An isoleucine on a helix of the NADAR domain-containing protein from Gordonia marked the site studied here: the starting nanobody rested both a phenylalanine and a methionine against its branched, nonpolar side chain.

Target sequence: MSEHEAINRFRGDHYFLSNFFQVDFEMPVLGRVPSAEHAYQALKADDDRTRRKILDAESPGEAKRLGQSVPVRKDWQVGGRVGAMIQVLAVKFEVPQMAERLQATGCARLVEGNEHHDNFWGDCTCGAAACEERGTNMLGELLMWIRADTGAW

Starting nanobody (VHH): EVQLVESGGGVVQPGGSLRLSCAASGFTFRISRESWVRQAPGKGPEWVSSIFPRMGLILYADSVKGRFTISRDNSKNTLYLQMNSLRPEDTALYYCAKEALLELPDLVYSSQGTLVTVSS

Folding the sequences together gives this model.
């Protein structure tokens, strides 16, 4: 069981864990991306025009909005979204400053708490009946796996 | 060139077990996803499980959690799927797949598939 405090919100000193944190990094095929959110949303599409439109968004929020209207690739729901997120996070946390900050979270449980009914990537704490069961917290799980895998690089 | 050869399919009664193997040859990728995917007759492909060897991450579809176990033997470059408590709805052609995530993110190598039939 965890002997350390949980990080339940990716805000403040922990905002770097959020896909919305703006940090430039170089993704294979996509090139330079301004945030994990831009990269993730762009990977939904399989055409360069749509990917470019998303990557040029002025903010991670706009990138998310644009990505929500994209007809996704055929493999998205059969695991593609998890593979895409791993790809994005693996590259983001190869950036030395990001890697150092992730390691500094030690053994803390990482939970992407939200109030937007996202129980796949995070854990919605809005209090509604539909969100009573804990979310899957896949984003947090992936971050903890990346943190633990640093010696395998 | 990367080649994937799978084996271990067959006919089994409900509640039985099978172990699928997928031997890979060729070069390895810096970061990859290795997966089992299944396709039932008349249906689209369904992701079953993935392992990300560099990260040590293992993921399962909800429909198979607790019943199926993915693993690797690194010395043989072989991927396994242990399937327990099999049900008729697990009947499908099972493929293994290996995806390069960082070098060529759209590059996927897939096996031909091995048939698993669960019936009395």
């Amino acid at each position: 069981m965890s002997e350390h405090e949980a990080i339940n919100r990716f805000r403040g000193d922990h905002y770097f864990l959020s896909n919305f944190f703006q940090v430039d990094f170089e993704m294979p095929v996509l090139g330079r991306v301004p945030s994990a959110e831009h990269a993730y949303q762009a990977l939904k599409a399989d055409d360069d025009r749509t990917r470019r439109k998303i990557l040029d968004a002025e903010s991670p929020g706009e990138a998310k909005r644009l990505g929500q209207s994209v007809p996704v690739r055929k493999d998205w729901q059969v695991g593609g979204r998890v593979g895409a997120m791993i790809q994005v996070l693996a590259v983001k946390f190869e950036v030395p400053q990001m890697a150092e900050r992730l390691q500094a979270t030690g053994c803390a449980r990482l939970v992407e708490g939200n109030e937007h009914h996202d129980n796949f990537w995070g854990d919605c704490t809005c209090g509604a009946a539909a969100c009573e069961e804990r979310g899957t917290n896949m984003l947090g799980e992936l971050l903890m796996w990346i943190r633990a895998d640093t010696g395998a690089w | 060139e990367v080649q994937l050869v799978e084996s271990g399919g067959g006919v089994v009664q409900p509640g039985g077990s099978l172990r699928l193997s997928c031997a890979a040859s060729g070069f390895t990728f810096r970061i990859s996803r290795e997966s089992w995917v299944r396709q039932a007759p008349g249906k689209g492909p369904e992701w079953v499980s993935s392992i990300f060897p560099r990260m040590g991450l293992i993921l399962y579809a909800d429909s198979v959690k607790g019943r199926f176990t993915i693993s690797r033997d690194n010395s043989k470059n072989t991927l396994y799927l242990q399937m327990n408590s099999l049900r008729p709805e697990d009947t499908a052609l099972y493929y293994c797949a290996k995806e390069a995530l960082l070098e060529l993110p759209d590059l996927v190598y897939s096996s031909q598939g091995t048939l698993v039939t669960v019936s009395s």

Every structure and every verdict on binding below was computed, not measured. Residues are numbered sequentially along each chain, without an antibody numbering scheme.

The isoleucine was target Ile86, and its partners were binder Met55 and Phe52, whose ring also covered target Gly83. Binder Arg33 hydrogen-bonded to the backbone of target Gly79, while binder Trp47 and Pro105 lay against target Val78 and Pro28, respectively. Each mutant was compared with its parent, the best design up to that point.

## Mutant 1: F52I and D106W

Together, F52I and D106W lowered the predicted affinity. In the parent, Phe52 had covered target Gly83 and Ile86, while Asp106 had no consistent partner. The mutant could not be placed reliably on the target, and the effect of removing one ring could not be separated from that of adding another. The starting design remained the parent.

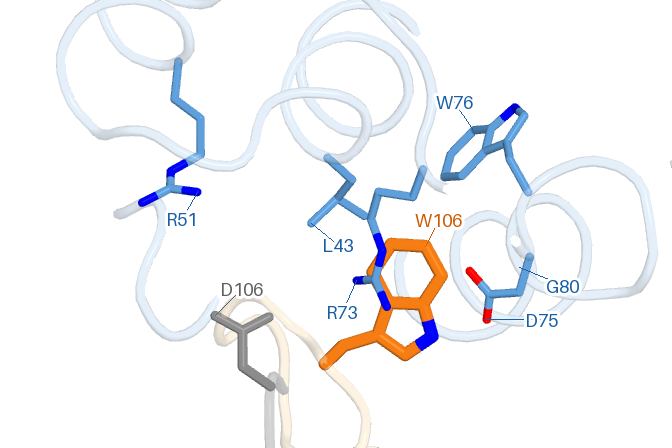
D106W, with the old side chain in gray, the new one in orange and target residues, including Arg73, Asp75 and Trp76, in blue. These views use one predicted model apiece and draw its polar contacts as dashes; the text follows the consensus of the predictions, so the two can differ.

## Mutant 2: L102Y

When L102Y was modeled, the complex was destabilized. Binder Leu102 had only grazed target Pro28, Gln87 and Val91. A longer, more rigid side chain ending in a hydroxyl may have fitted that space poorly, although no dependable structure emerged to show it. Leucine was kept.

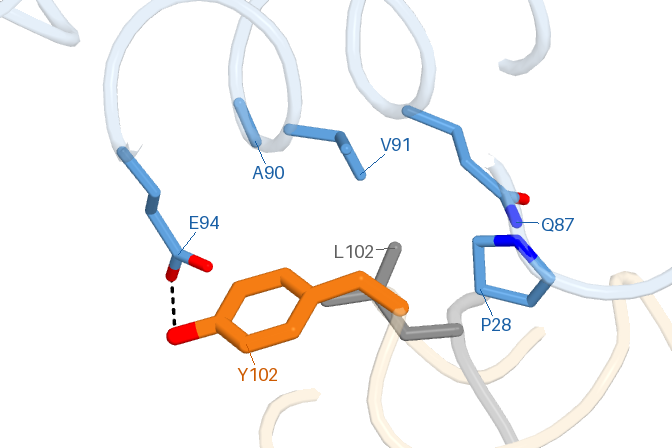
L102Y beside target Pro28, Gln87, Ala90, Val91 and Glu94.

## Mutant 3: M55H

M55H was tried, and binding dropped, per the model. The flexible, nonpolar Met55 had leaned on target Ile86, whereas the histidine mutant had no clear binding geometry. A polar ring was probably a poor match for that hydrocarbon surface, and the change was discarded.

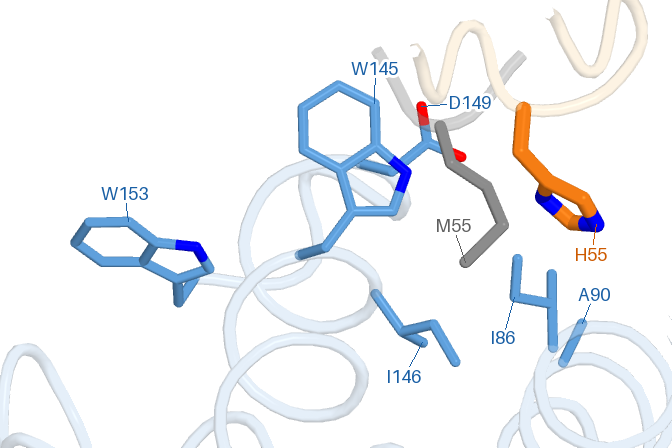
M55H among target residues including Ile86, Trp145 and Asp149.

## Mutant 4: S50A

S50A raised the predicted affinity. Binder Ser50 had made no lasting contact, but alanine settled against target Val78. Burying a hydroxyl without a hydrogen-bond partner is costly, so its removal plausibly let this face of the nanobody sit against the valine.

The whole binder also shifted. Its Arg30 now met target Trp153, its Trp47 reached target Asp75, and its Phe52 touched target Gly79. The S50A mutant became the parent.

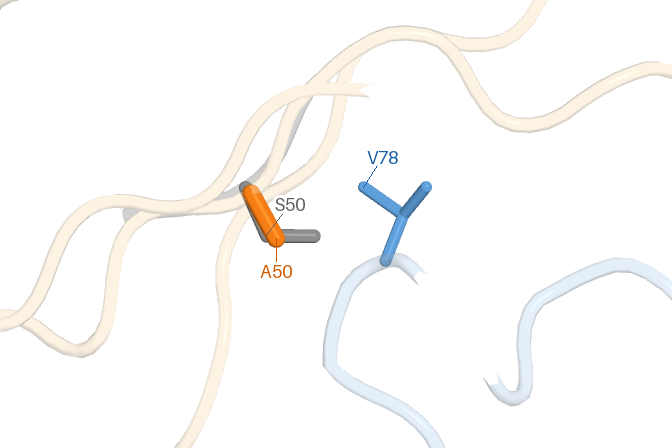
S50A and target Val78, with the old binder superimposed on the new pose.

## Mutant 5: L104I

When L104I was modeled, the complex was strongly destabilized. Binder Leu104 had no persistent contact in this parent, and the mutant's placement was uncertain, so the contacts did not explain the loss. Isoleucine branches closer to the backbone than leucine and may have altered the loop's shape in this particular sequence. The parent was retained.

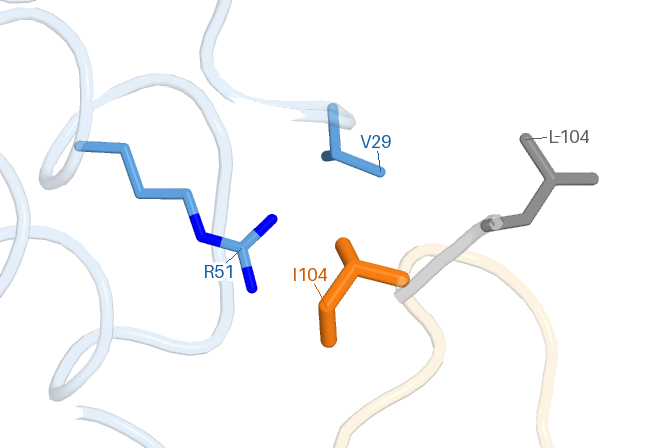
L104I with target Val29 and Arg51, the mutant overlaid on the parent's pose.

## Mutant 6: D106P

With D106P, modeled binding rose. Binder Asp106 had lacked a regular partner, and proline only brushed target Gln87. The larger differences lay elsewhere: binder Ile31, Arg33 and Pro45 gained contacts with target Trp145, Asp75 and Lys74, respectively, while the backbone of binder Ala100 lost its hydrogen bond to target Gln87.

Proline restricts backbone rotation, so the benefit may have come from reshaping the loop, from removing a negative charge, or from both. D106P joined S50A in the parent.

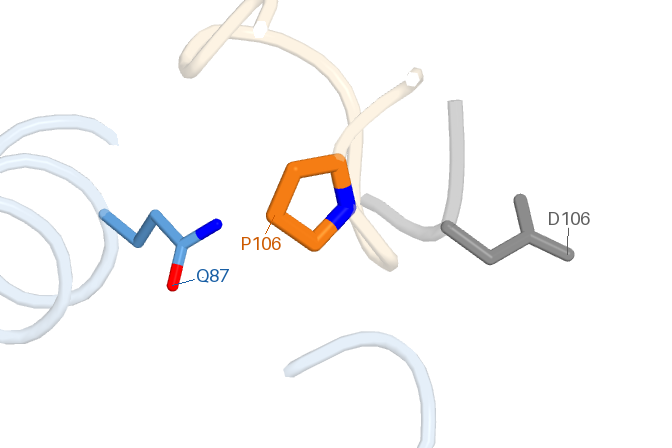
D106P and target Gln87, with the old binder superimposed on the new pose.

## Mutant 7: R33G

R33G sharply lowered the predicted affinity. Despite lying near the like charge of target Arg73, binder Arg33 had rested along target Asp75 and Gly79, forming a salt bridge with the aspartate and a hydrogen bond to the backbone of target Val78. Glycine could supply none of these side-chain interactions, which probably explained why the mutant had no well-defined position. Arginine stayed.

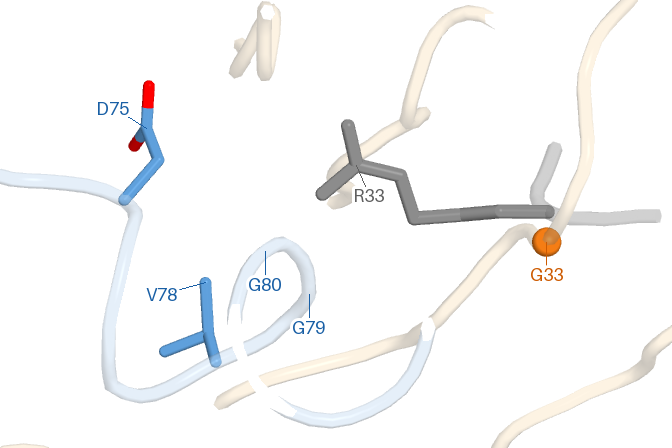
R33G beside target Asp75, Val78, Gly79 and Gly80.

## Mutant 8: P106N

When P106N was modeled, the complex was greatly destabilized. The light contact between binder Pro106 and target Gln87 seemed too small to account for this, and no reliable arrangement was found for the mutant. Lost backbone restraint was a plausible cause, though an incomplete one, since the similarly shaped aspartate had been tolerated earlier. Proline was retained.

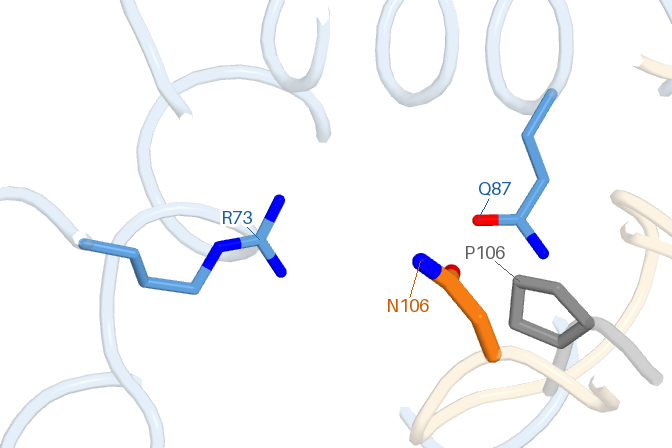
P106N with target Arg73 and Gln87.

## Mutant 9: M55L and V108K

M55L and V108K were tried together, and predicted binding fell steeply. In the parent, Met55 lay against target Ile86, Leu142 and Trp145, while binder Val108 had no stable contact. Branched leucine may have fitted that helical surface less well, or the new lysine may have disturbed the binder. Without a trustworthy structure or separate changes, neither could be blamed, and both were dropped.

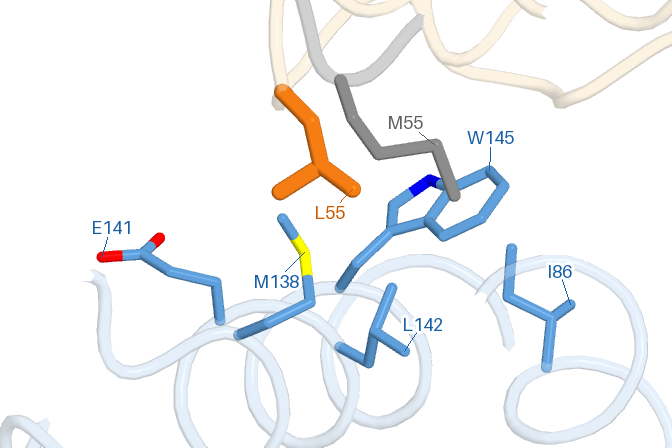
M55L among target Ile86, Met138, Glu141, Leu142 and Trp145.

## Mutant 10: R33E and F52Y

The combination of R33E and F52Y greatly lowered the expected affinity and left the binding geometry unresolved. Glutamate put a negative charge where binder Arg33 had paired with target Asp75. Tyrosine added a hydroxyl to a ring that had covered target Gly79, Val82, Gly83 and Ile86. Charge reversal could have been enough, given the result of R33G, but the tyrosine's own effect was unknown. The parent stood.

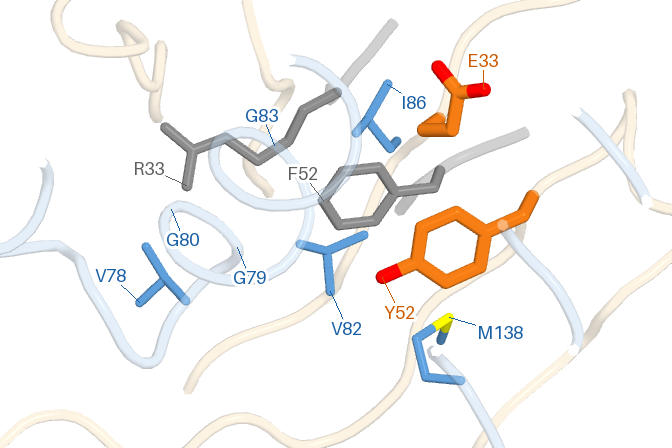
F52Y and R33E with target residues including Val78, Gly79, Val82 and Ile86.

## Mutant 11: F52N and P105W

When F52N and P105W were modeled, the complex was severely destabilized, with no convincing fit to the target. Asparagine placed a polar amide where binder Phe52 had met the largely nonpolar stretch from target Gly79 to Ile86. Bulky tryptophan replaced a proline that had just skimmed target Val29. Either change could have been responsible, and neither was kept.

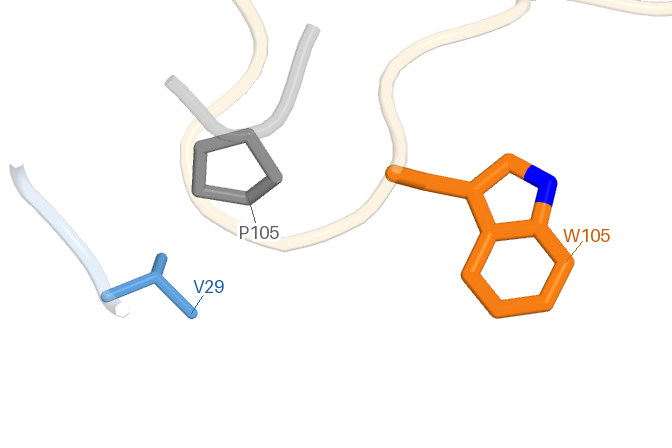
P105W and target Val29, the mutant overlaid on the parent's pose.

## Mutant 12: R30A and R54M

With R30A and R54M, binding dropped heavily, per the model. Binder Arg30 had hydrogen-bonded to the backbone of target Ala152 and lain against target Trp153. Binder Arg54 had rested on target Trp145 and formed a salt bridge with target Asp149. Neither replacement could reproduce those polar links, which may explain the mutant's uncertain placement, but their separate costs were unknown. Both arginines remained.

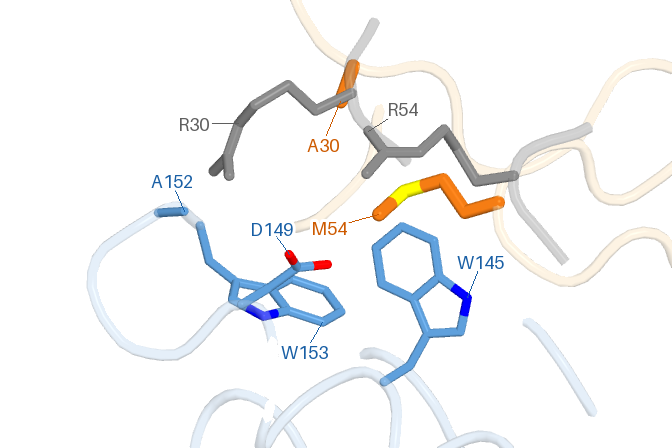
R54M and R30A with target Trp145, Asp149, Ala152 and Trp153, the mutant overlaid on the parent's pose.

## Mutant 13: P106G

P106G lowered the predicted affinity by a wide margin. Binder Pro106 had offered only a glancing contact with target Gln87, yet the glycine mutant had no dependable bound structure. Glycine is the most flexible residue, and this result, alongside P106N, suggested that proline mattered through the shape of the loop. The parent was unchanged.

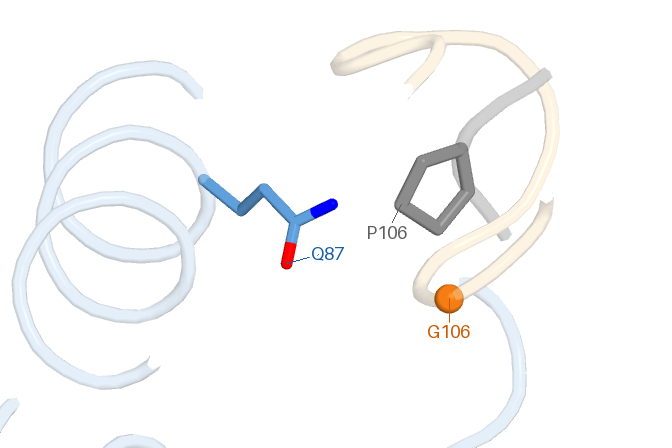
P106G and target Gln87, the mutant overlaid on the parent's pose.

## Mutant 14: R33H

When R33H was modeled, the complex was strongly destabilized, and the binder's orientation became unclear. Histidine is shorter than arginine and mostly uncharged at neutral pH, so it probably could not maintain both the salt bridge to target Asp75 and the hydrogen bond to the backbone of target Val78. Polarity alone appeared insufficient, and Arg33 was kept.

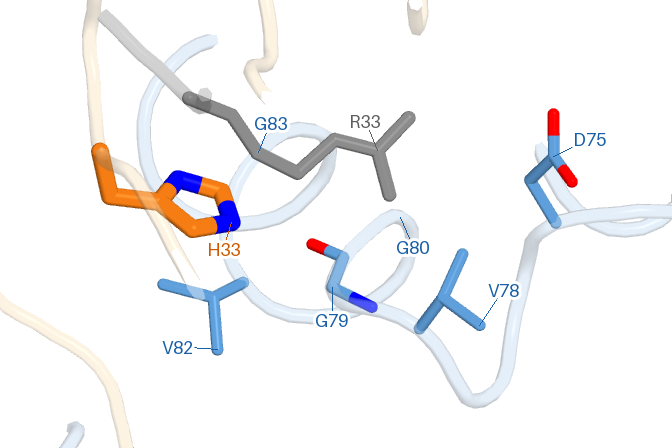
R33H near target residues including Asp75, Val78 and Gly79.

## Mutant 15: R30E

R30E was tried, and computed binding fell sharply. The change removed the arginine that had engaged target Ala152 and Trp153, and it introduced a carboxylate in the region of target Asp149. Lost contacts and charge repulsion were both plausible causes, though the mutant's structure was too uncertain to distinguish them. The change was discarded.

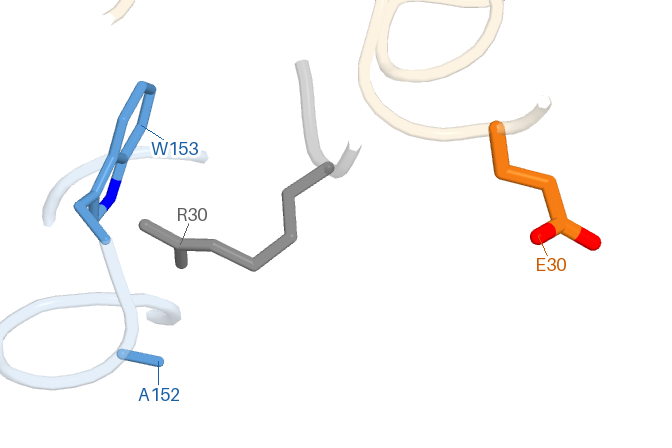
R30E with target Ala152 and Trp153, the mutant overlaid on the parent's pose.

## Mutant 16: F52I and L104I

Together, F52I and L104I greatly raised the predicted affinity, and both were carried forward. Binder Phe52 had covered target Gly79, Val82, Gly83 and Ile86, whereas Ile52 touched only Val82. Binder Leu104 had by now come to lie against target Met27, Pro28 and Gln87, and Ile104 kept Pro28 and Gln87.

Other binder residues rearranged. Met55 left target Ile86 and gained target Met138 and Glu141, Leu101 took up contact with Ile86, and Pro45 parted from target Lys74. The benefit may therefore have come from a better fit across the surrounding surface.

Both changes had appeared in poorer mutants, F52I alongside D106W and L104I alone, before Pro106 was present. Their value apparently depended on each other or on the surrounding sequence, and neither could take sole credit.

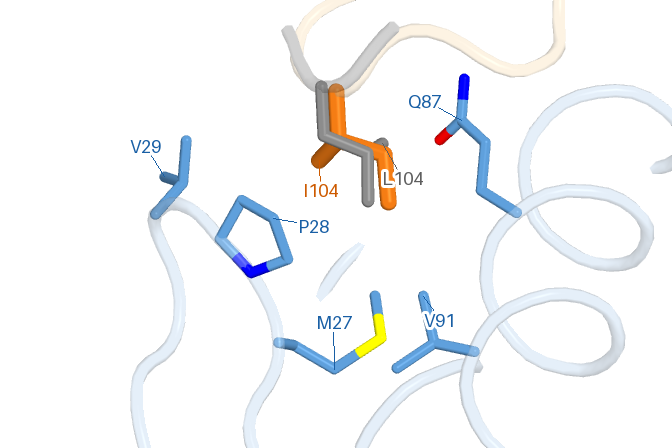
L104I among target Met27, Pro28, Val29, Gln87 and Val91.

## The resulting design and the target's preferences

Mutant 16 was the best design overall, carrying S50A, F52I, L104I and D106P. It ranked far above the start, and its interface was predicted with confidence.

Final sequence: EVQLVESGGGVVQPGGSLRLSCAASGFTFRISRESWVRQAPGKGPEWVSAIIPRMGLILYADSVKGRFTISRDNSKNTLYLQMNSLRPEDTALYYCAKEALLEIPPLVYSSQGTLVTVSS

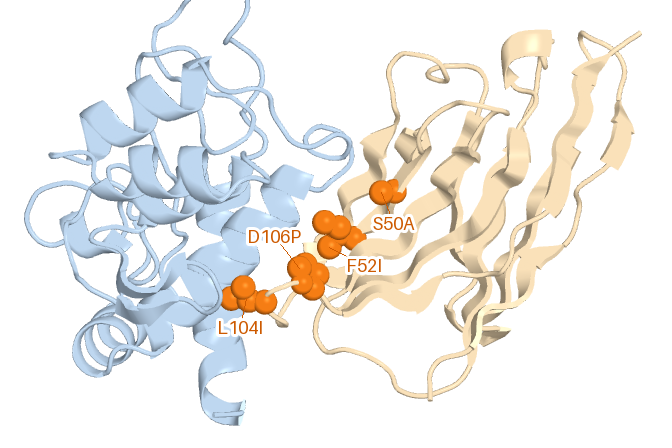
The whole final complex, with the target in pale blue, the binder in pale orange and the side chains that differ from the start as orange spheres.

The predictions favored a nonpolar center flanked by arginines. At the target loop bearing Asp75 and Val78, binder position 33 called for arginine, which could form a salt bridge and a backbone hydrogen bond at once. Binder Trp47, Ala50 and Leu59 gathered around target Val78, with alanine preferred to serine. On the other flank, binder Arg30 ended up paired with target Asp149, and binder Arg54 lay against target Trp145.

Between these flanks, the helical surface around target Val82, Ile86, Met138, Leu142 and Trp145 suited nonpolar, nonaromatic side chains: binder Ile31, Ile52, Met55, Leu57, Leu101 and Leu102. Target Gln87 hydrogen-bonded to the backbone of binder Leu101 and Glu103, and binder Ile104 met target Pro28. Proline was favored at binder position 106, probably for its effect on this loop.

The predictions argued against glycine or histidine at binder position 33, glutamate at 30, histidine at 55, tyrosine at 102, and asparagine or glycine at 106. They favored isoleucine at 52 and 104 only as a pair, in a binder that already carried Ala50 and Pro106.